# Design review: an antibody Fv against the SETD1B RRM domain

The starting design is an antibody Fv that sits with both chains against one patch of the RRM domain of human SETD1B, a histone-lysine N-methyltransferase. Nothing here has been made or tested; every structure and binding effect is computed.

Target sequence: DEFYVGPVPPKQVTFAKLNDNIRENFLRDMCKKYGEVEEVEILYNPKTKKHLGIAKVVFATVRGAKDAVQHLHSTSVMGNIIHVELDTK

Starting design: VH: EVKLEESGGGLVQAGGSMKLSCVASGFTFSDYSMNWVRQSPEKGLEWVAEIHSEEFDYATHYAESVKGRFSISRDDSRSTVYLQMNNLRAEDTGIYYCTRFDGEGLPGLDYWGQGTSVTVSS VL: DIVLTQSPASLAVSPGQRATISCRPSESGSSSIYSILNWFQQKPGQPPKLLIYAASNLQSGVPARFTGSGSGTDFSLNIHPMEEDDIAMYFCQQAAFVPYTFGGGTKLEIK

HC and LC mark the binder's heavy and light chains, with numbering sequential along each chain.

The interface centers on target Met78 and Gly79, in a loop between strands. HC Phe101 covers both, while HC Pro107, LC Ile36 and LC Ala96 also meet the methionine. CDR-H2 lies along target Ser76, Gly79, Asn80 and Ile81, and the CDR-H3 backbone hydrogen-bonds to target Asn19 and Asn21. Against a neighboring helix, LC Phe97 packs on target Phe26 and Met30, and LC Ser32 bonds to target Asp29.

Each mutant is built on, and compared with, the best design so far, called the incumbent.

## 1. HC Ser33 to histidine

The edit puts histidine in place of HC Ser33, a CDR-H1 residue that only grazes target Gly79. If it is introduced, predicted binding stays about the same, and the starting design remains the incumbent.

The histidine packs on target Gly79 and hydrogen-bonds to its backbone. However, HC Glu50 loses its bond to target Ser76 and LC Ala96 leaves target Phe26, so gains and losses may cancel.

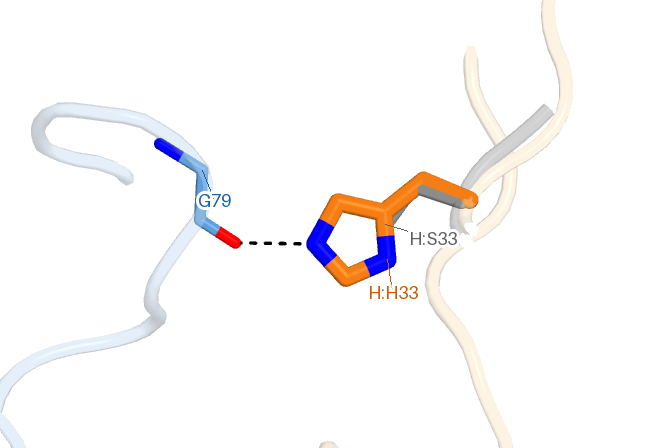
Histidine in place of HC Ser33 beside target Gly79, with the old side chain gray, the new one orange and target residues blue. These views use one predicted model apiece and draw its polar contacts as dashes; the description keeps to bonds found in a majority of the models.

## 2. HC Phe101 to methionine

Methionine goes in place of HC Phe101, which packs on target Met78 and Gly79 from CDR-H3. With this edit, the binder is predicted to underperform the incumbent.

The methionine holds no steady contact, and HC His52 and Gly103 lose their grip on target Gly79 and Asn19, respectively. New CDR-L1 contacts with the target helix do not compensate. A flat, rigid ring probably covers this loop better than a flexible chain does.

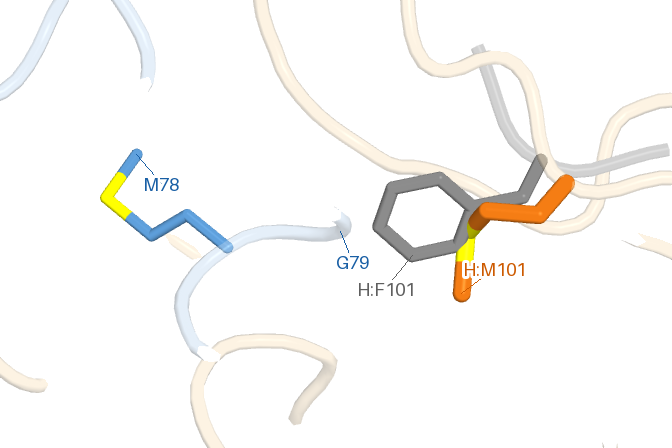
Methionine in place of HC Phe101, with target Met78 and Gly79.

## 3. LC Gly29 to leucine

This mutant has leucine in place of LC Gly29, a CDR-L1 residue in marginal contact with target Asp29 and Lys32. Following the edit, the binder is expected to hold the target less tightly.

The leucine merely brushes target Phe26. LC Glu27 gains a salt bridge with target Lys33, and LC Tyr34 reaches target Asn21 and Arg23, so the contacts do not explain the decline. Glycine may permit a loop shape that leucine strains.

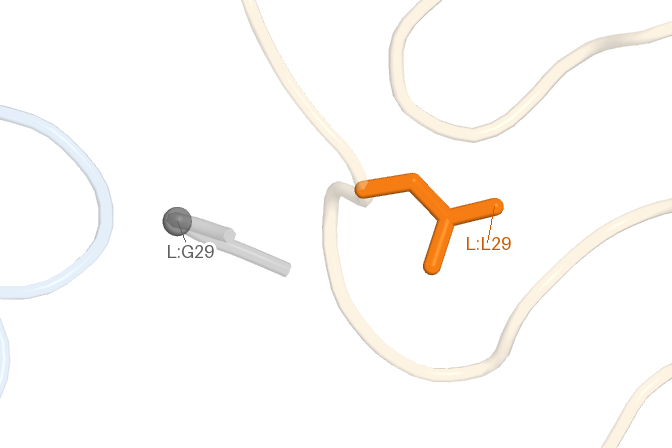
Leucine in place of LC Gly29, with the old binder overlaid on the new pose.

## 4. LC Ser35 and Ala95 to glycine

Glycine goes in place of both LC Ser35, which has no steady target contact, and LC Ala95, which grazes target Met78. The predicted consequence is that binding improves, and this mutant becomes the incumbent.

Neither glycine adds a contact, but LC Val98 now packs on target Ser76. Trimming the side chains may let CDR-L1 and CDR-L3 settle more comfortably, though neither edit can be credited alone.

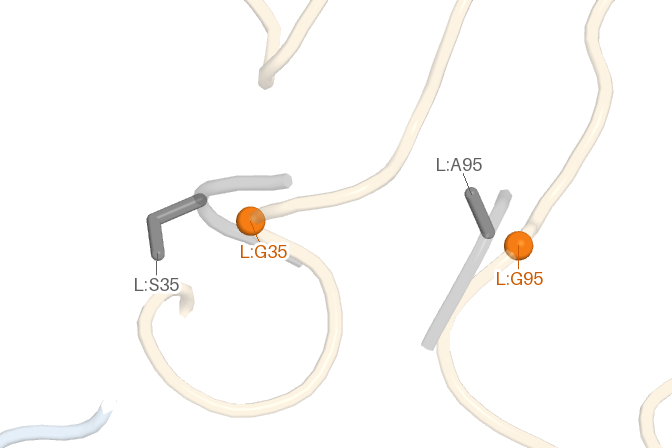
Glycine in place of LC Ser35 and LC Ala95.

## 5. HC His52 to aspartate, Gly105 to glutamine

Aspartate goes in place of HC His52, and glutamine in place of HC Gly105. The histidine bonds to target Ser76 and the Gly79 backbone and packs on target Gly79 and Ile81; the glycine skims target Asn19 and Asn21. Applied together, these edits yield a much looser predicted binder, and both are dropped.

The mutant has no reliable pose from which to read contacts. Trading a well-connected ring for a short, charged group is a plausible cause, but the glutamine may contribute.

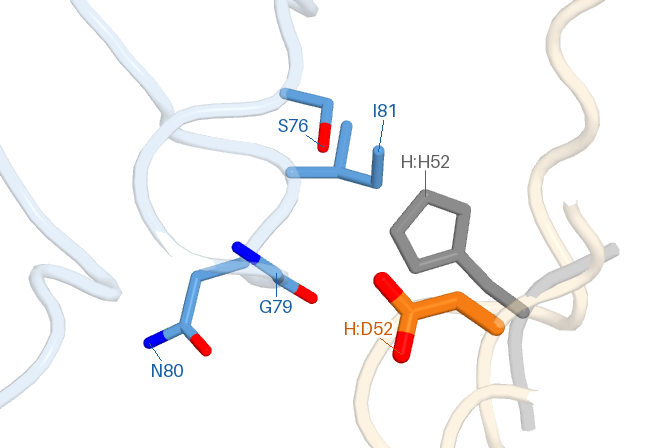
Aspartate in place of HC His52, with target Ser76, Gly79, Asn80 and Ile81.

## 6. LC Gly29 to valine, Val98 to proline

This mutant has valine in place of LC Gly29, now without steady contact, and proline in place of LC Val98, which packs on target Ser76. If both are introduced, binding is predicted to weaken.

The valine finds no partner and the proline keeps the Ser76 contact, but HC Glu50 loses its bond to that serine and LC Ile36 leaves target Met78. Both edits restrict the backbone, and either could shift the loops.

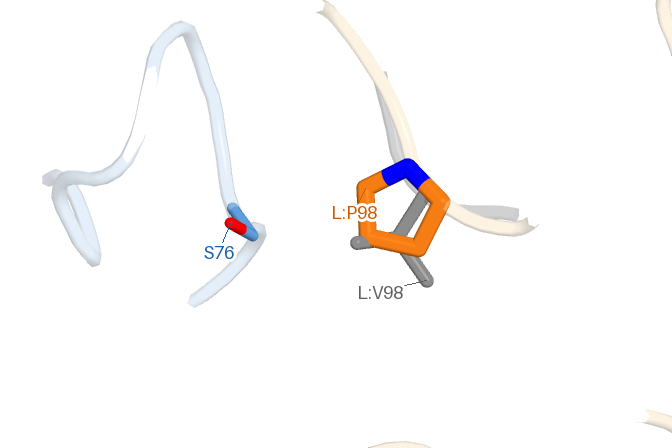
Proline in place of LC Val98, with target Ser76.

## 7. HC Glu104 to arginine

Arginine goes in place of HC Glu104, whose backbone bonds to target Asn21. With the charge reversed, the binder appears in the model to match the incumbent, and the glutamate stays.

The arginine only brushes target Asp20 and Asn21. A new backbone bond from HC Gly105 to target Asn19, along with LC Tyr34 packing on target Asn25, may offset the lost bond.

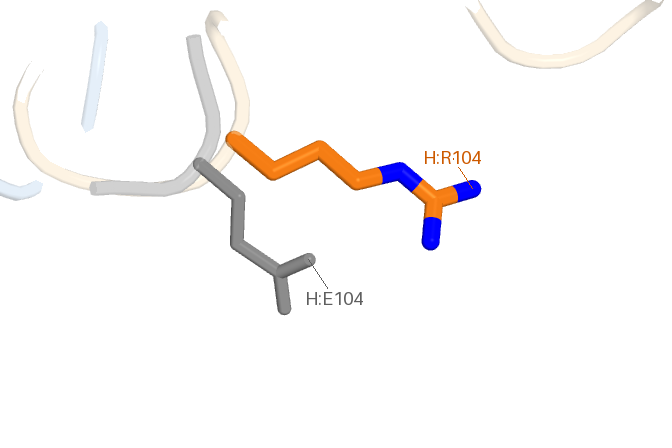
Arginine in place of HC Glu104.

## 8. HC Ser33 to threonine

The edit is threonine in place of HC Ser33, still at the fringe of target Gly79. Following it, the binder is expected to bind about as tightly as the incumbent, which is retained.

Threonine makes the same glancing contact. Together with the histidine mutant, this suggests a tolerant position with little to offer.

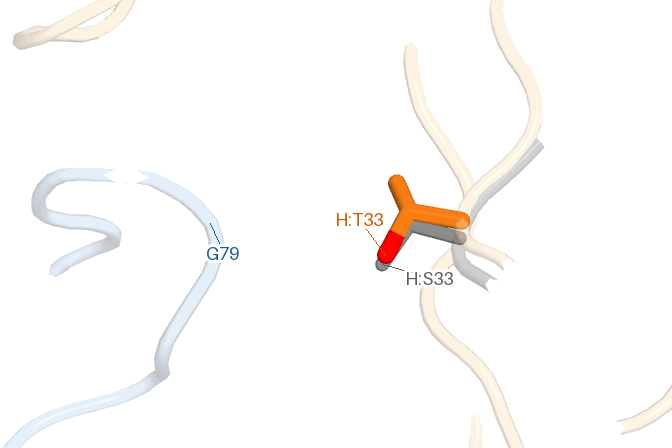
Threonine in place of HC Ser33, with target Gly79.

## 9. HC Phe101 to leucine, LC Ser32 to phenylalanine

Leucine goes in place of HC Phe101, which covers target Met78 and Gly79, and phenylalanine in place of LC Ser32, now only grazing target Phe26 and Asp29. The computed result is that binding worsens sharply.

The new phenylalanine packs on target Lys33, but the leucine scarcely reaches target Gly79, and HC His52 loses its bond and packing there. This echoes the methionine mutant and points toward the missing HC ring, although the LC edit may share the cost.

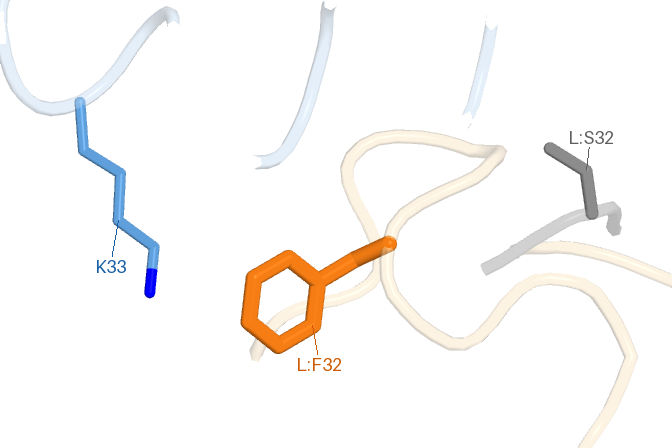
Phenylalanine in place of LC Ser32 beside target Lys33, with the old binder overlaid on the new pose.

## 10. HC Gly105 to arginine

Arginine goes in place of HC Gly105, which lies lightly against target Asn19 and Asn21. Applied to the incumbent, this edit yields a tighter predicted binder and is carried forward.

The arginine has no steady target contact. Instead, HC Gly103 gains a backbone bond to target Asn21, and HC Pro107 takes over packing on that residue from HC Leu106. LC Val98 loses its packing on target Ser76. The benefit is probably indirect, through the shape of CDR-H3.

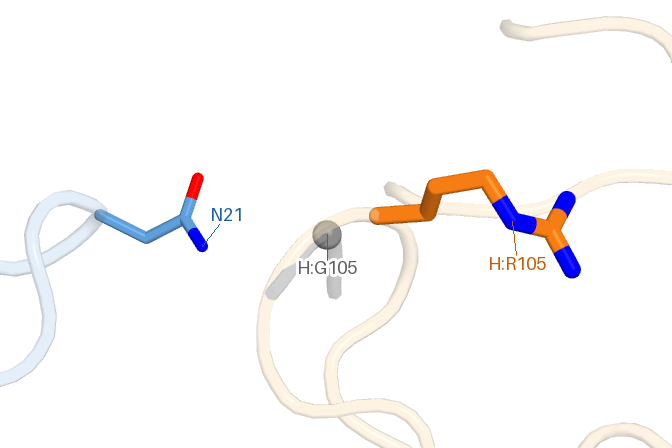
Arginine in place of HC Gly105, with target Asn21.

## 11. HC Glu104 to arginine, beside Arg105

Arginine again goes in place of HC Glu104, whose backbone still bonds to target Asn21. If it is introduced now, predicted binding weakens.

That bond disappears, as does the packing of HC Pro107 on target Asn21, and nothing replaces them. The same edit is neutral beside HC Gly105, so adjacent arginines may unsettle the loop.

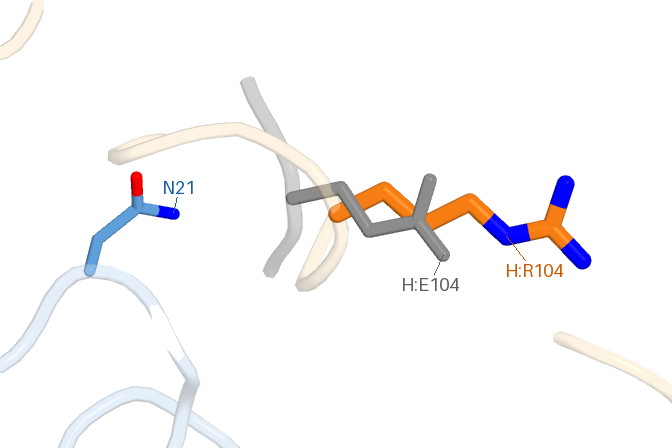
Arginine in place of HC Glu104, with target Asn21.

## 12. HC His52 to tyrosine

This mutant has tyrosine in place of HC His52, which bonds to target Ser76 and packs on target Gly79 and Ile81. With this edit, the binder is predicted to fall far short of the incumbent.

Tyrosine keeps those contacts and adds target Asn80, but HC Glu50 loses target Ser76 and LC Ala96 loses target Phe26. The larger ring may crowd the site. The same losses are tolerated in the first mutant, so they cannot fully explain the drop.

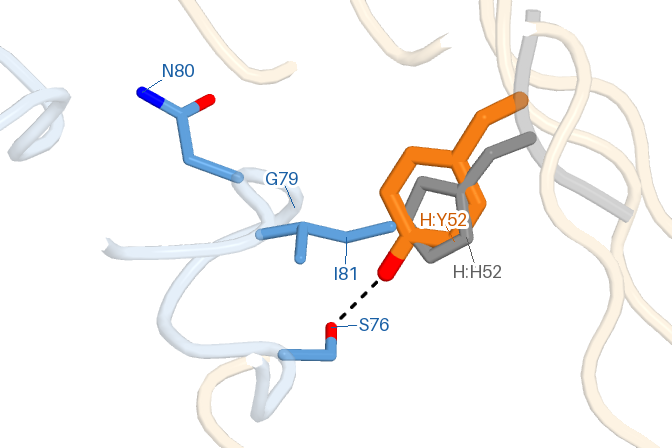
Tyrosine in place of HC His52, with target Ser76, Gly79, Asn80 and Ile81.

## 13. HC Asp102 to glutamate

Glutamate goes in place of HC Asp102, a CDR-H3 residue with no steady target contact. Following the edit, modelled binding is about as tight as before, and the incumbent stands.

The glutamate also finds no partner. It keeps the charge and adds one methylene, which probably matters little here.

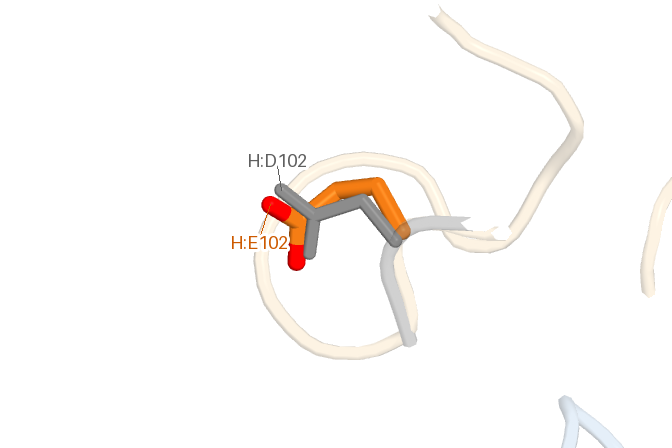
Glutamate in place of HC Asp102.

## 14. HC Phe101 to methionine, with Arg105 present

Methionine again goes in place of HC Phe101, still packed on target Met78 and Gly79. The predicted effect is that binding worsens greatly.

The methionine makes no lasting contact, HC His52 leaves target Gly79, and HC Gly103 and Glu104 lose their backbone bonds to target Asn21. A new bond from LC Tyr100 to target Ser76 is no remedy. The ring seems to support its neighbors as well as cover the target.

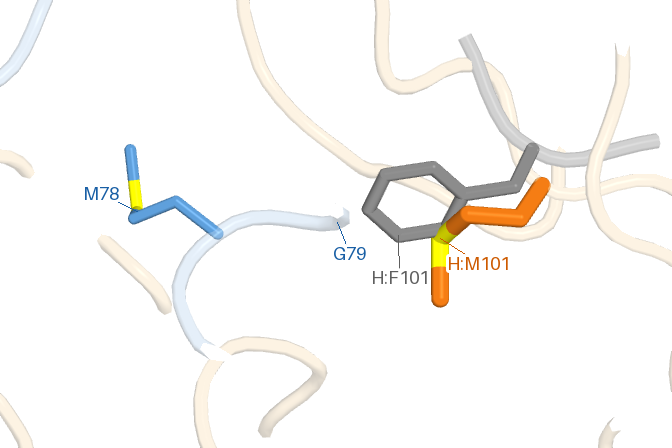
Methionine in place of HC Phe101, with target Met78 and Gly79.

## 15. HC Gly103 and LC Val98 to proline

Proline goes in place of both HC Gly103, whose backbone bonds to target Asn19 and Asn21, and LC Val98, which now grazes target Ser76. Applied together, they yield a far looser binder in the prediction.

LC Pro98 packs on target Ser76, but HC Pro103 only skims target Asn19, and HC Glu104 and Pro107 lose target Asn21. Proline lacks an amide hydrogen and restricts the backbone, which could disrupt CDR-H3, though the two edits cannot be separated.

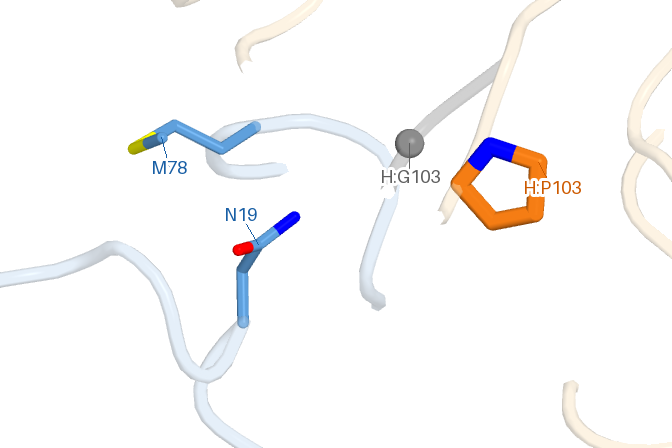
Proline in place of HC Gly103, with target Asn19 and Met78.

## 16. LC Ile36 to lysine

The edit is lysine in place of LC Ile36, which packs on target Met78 from CDR-L1. If it is introduced, binding is expected to weaken.

Lysine still reaches the methionine, but HC Glu50, HC Pro107 and LC Ala96 lose contacts with target Ser76, Asn21 and Phe26, respectively. A charge probably sits poorly beside this hydrophobic patch.

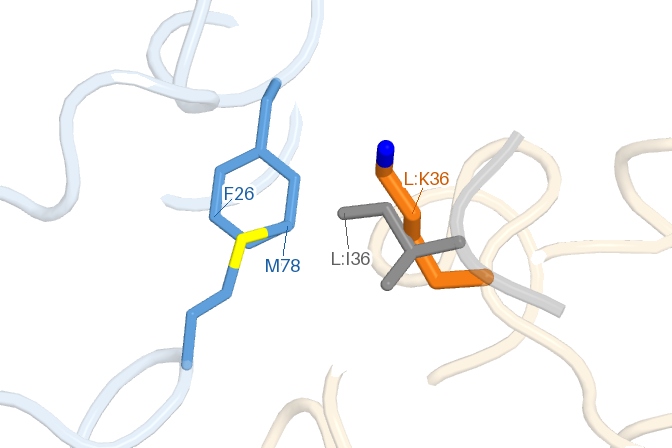
Lysine in place of LC Ile36, with target Phe26 and Met78.

## 17. HC Gly103 to tyrosine

Tyrosine goes in place of HC Gly103, the backbone partner of target Asn19 and Asn21. With this edit, the binder appears in the model to underperform the incumbent by a wide margin.

The tyrosine keeps the bond to target Asn19 and packs on target Gly79, but the bond to target Asn21 is gone. As the proline mutant also suggests, this position may need glycine's small size or backbone freedom.

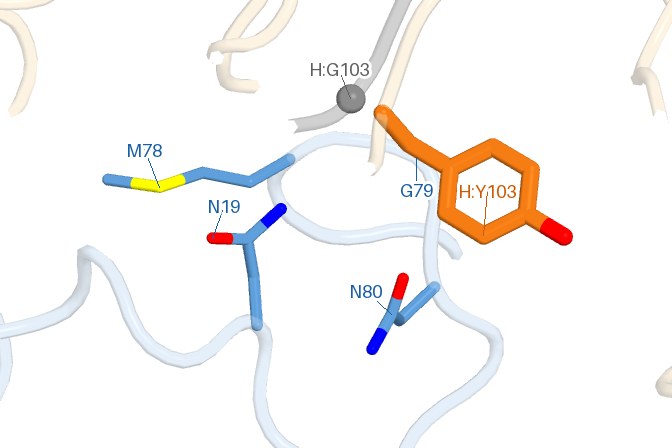
Tyrosine in place of HC Gly103, with target Asn19, Met78, Gly79 and Asn80.

## 18. LC Ile36 to tyrosine

This mutant has tyrosine in place of LC Ile36, a packing partner of target Met78. Following the edit, the binder is predicted to bind about as tightly as the incumbent, and isoleucine stays.

Tyrosine packs on target Met78 and Asn21 and bonds to the latter's backbone, while HC Pro107 loses target Asn21, perhaps an even trade. Set beside lysine, this suggests that the site accepts bulk more readily than positive charge.

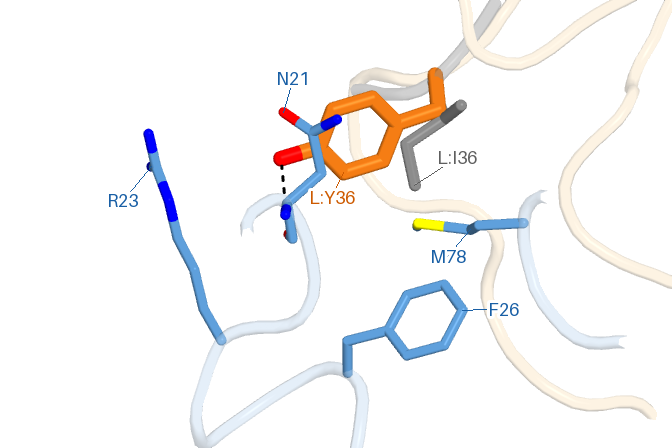
Tyrosine in place of LC Ile36, with target Asn21, Arg23, Phe26 and Met78.

## The final design

The best design is mutant 10, carrying LC Gly35, LC Gly95 and HC Arg105. It is predicted to bind far better than the start, with moderate confidence in the modelled interface.

Final design: VH: EVKLEESGGGLVQAGGSMKLSCVASGFTFSDYSMNWVRQSPEKGLEWVAEIHSEEFDYATHYAESVKGRFSISRDDSRSTVYLQMNNLRAEDTGIYYCTRFDGERLPGLDYWGQGTSVTVSS VL: DIVLTQSPASLAVSPGQRATISCRPSESGSSSIYGILNWFQQKPGQPPKLLIYAASNLQSGVPARFTGSGSGTDFSLNIHPMEEDDIAMYFCQQGAFVPYTFGGGTKLEIK

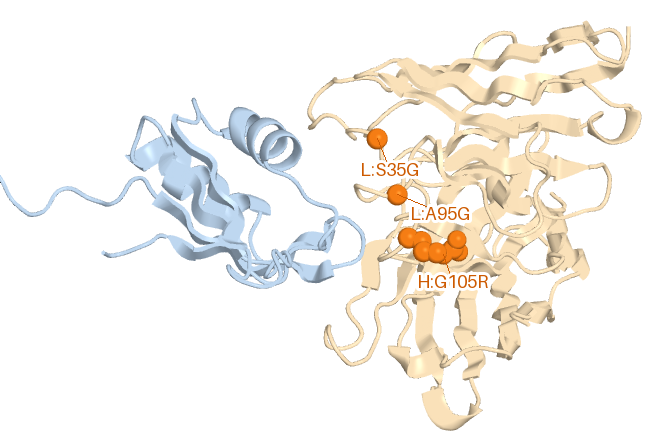
The final complex, with the target pale blue, the binder pale orange and side chains that differ from the start as orange spheres.

## What this target wants

The predictions favor enclosing target Met78 and Gly79 with an aromatic ring at HC Phe101, a compact polar ring at HC His52 and an uncharged packing residue at LC 36. They favor a CDR-H3 backbone that bonds to target Asn19 and Asn21, with Gly103 kept and Glu104 beside Arg105. The glycine pair at LC 35 and 95 is also favored, and like Arg105 it seems to act indirectly.

Other modelled contacts come from positions never varied. HC Phe56 and Ala59 pack on target Ile81, and HC Glu50 bonds to target Ser76. LC Ala96 pairs with the target Met78 backbone, LC Phe97 covers target Phe26, Met30 and Val77, and LC Tyr34 bonds to target Asp29.

HC 33 and 102 tolerate the edits tried. The predictions disfavor nonaromatic replacements for HC Phe101, tyrosine at HC 52 or 103, lysine at LC 36 and arginines at both HC 104 and 105. Branched side chains at LC 29 also look unfavorable, and the proline edits, tried only in combination, warrant caution.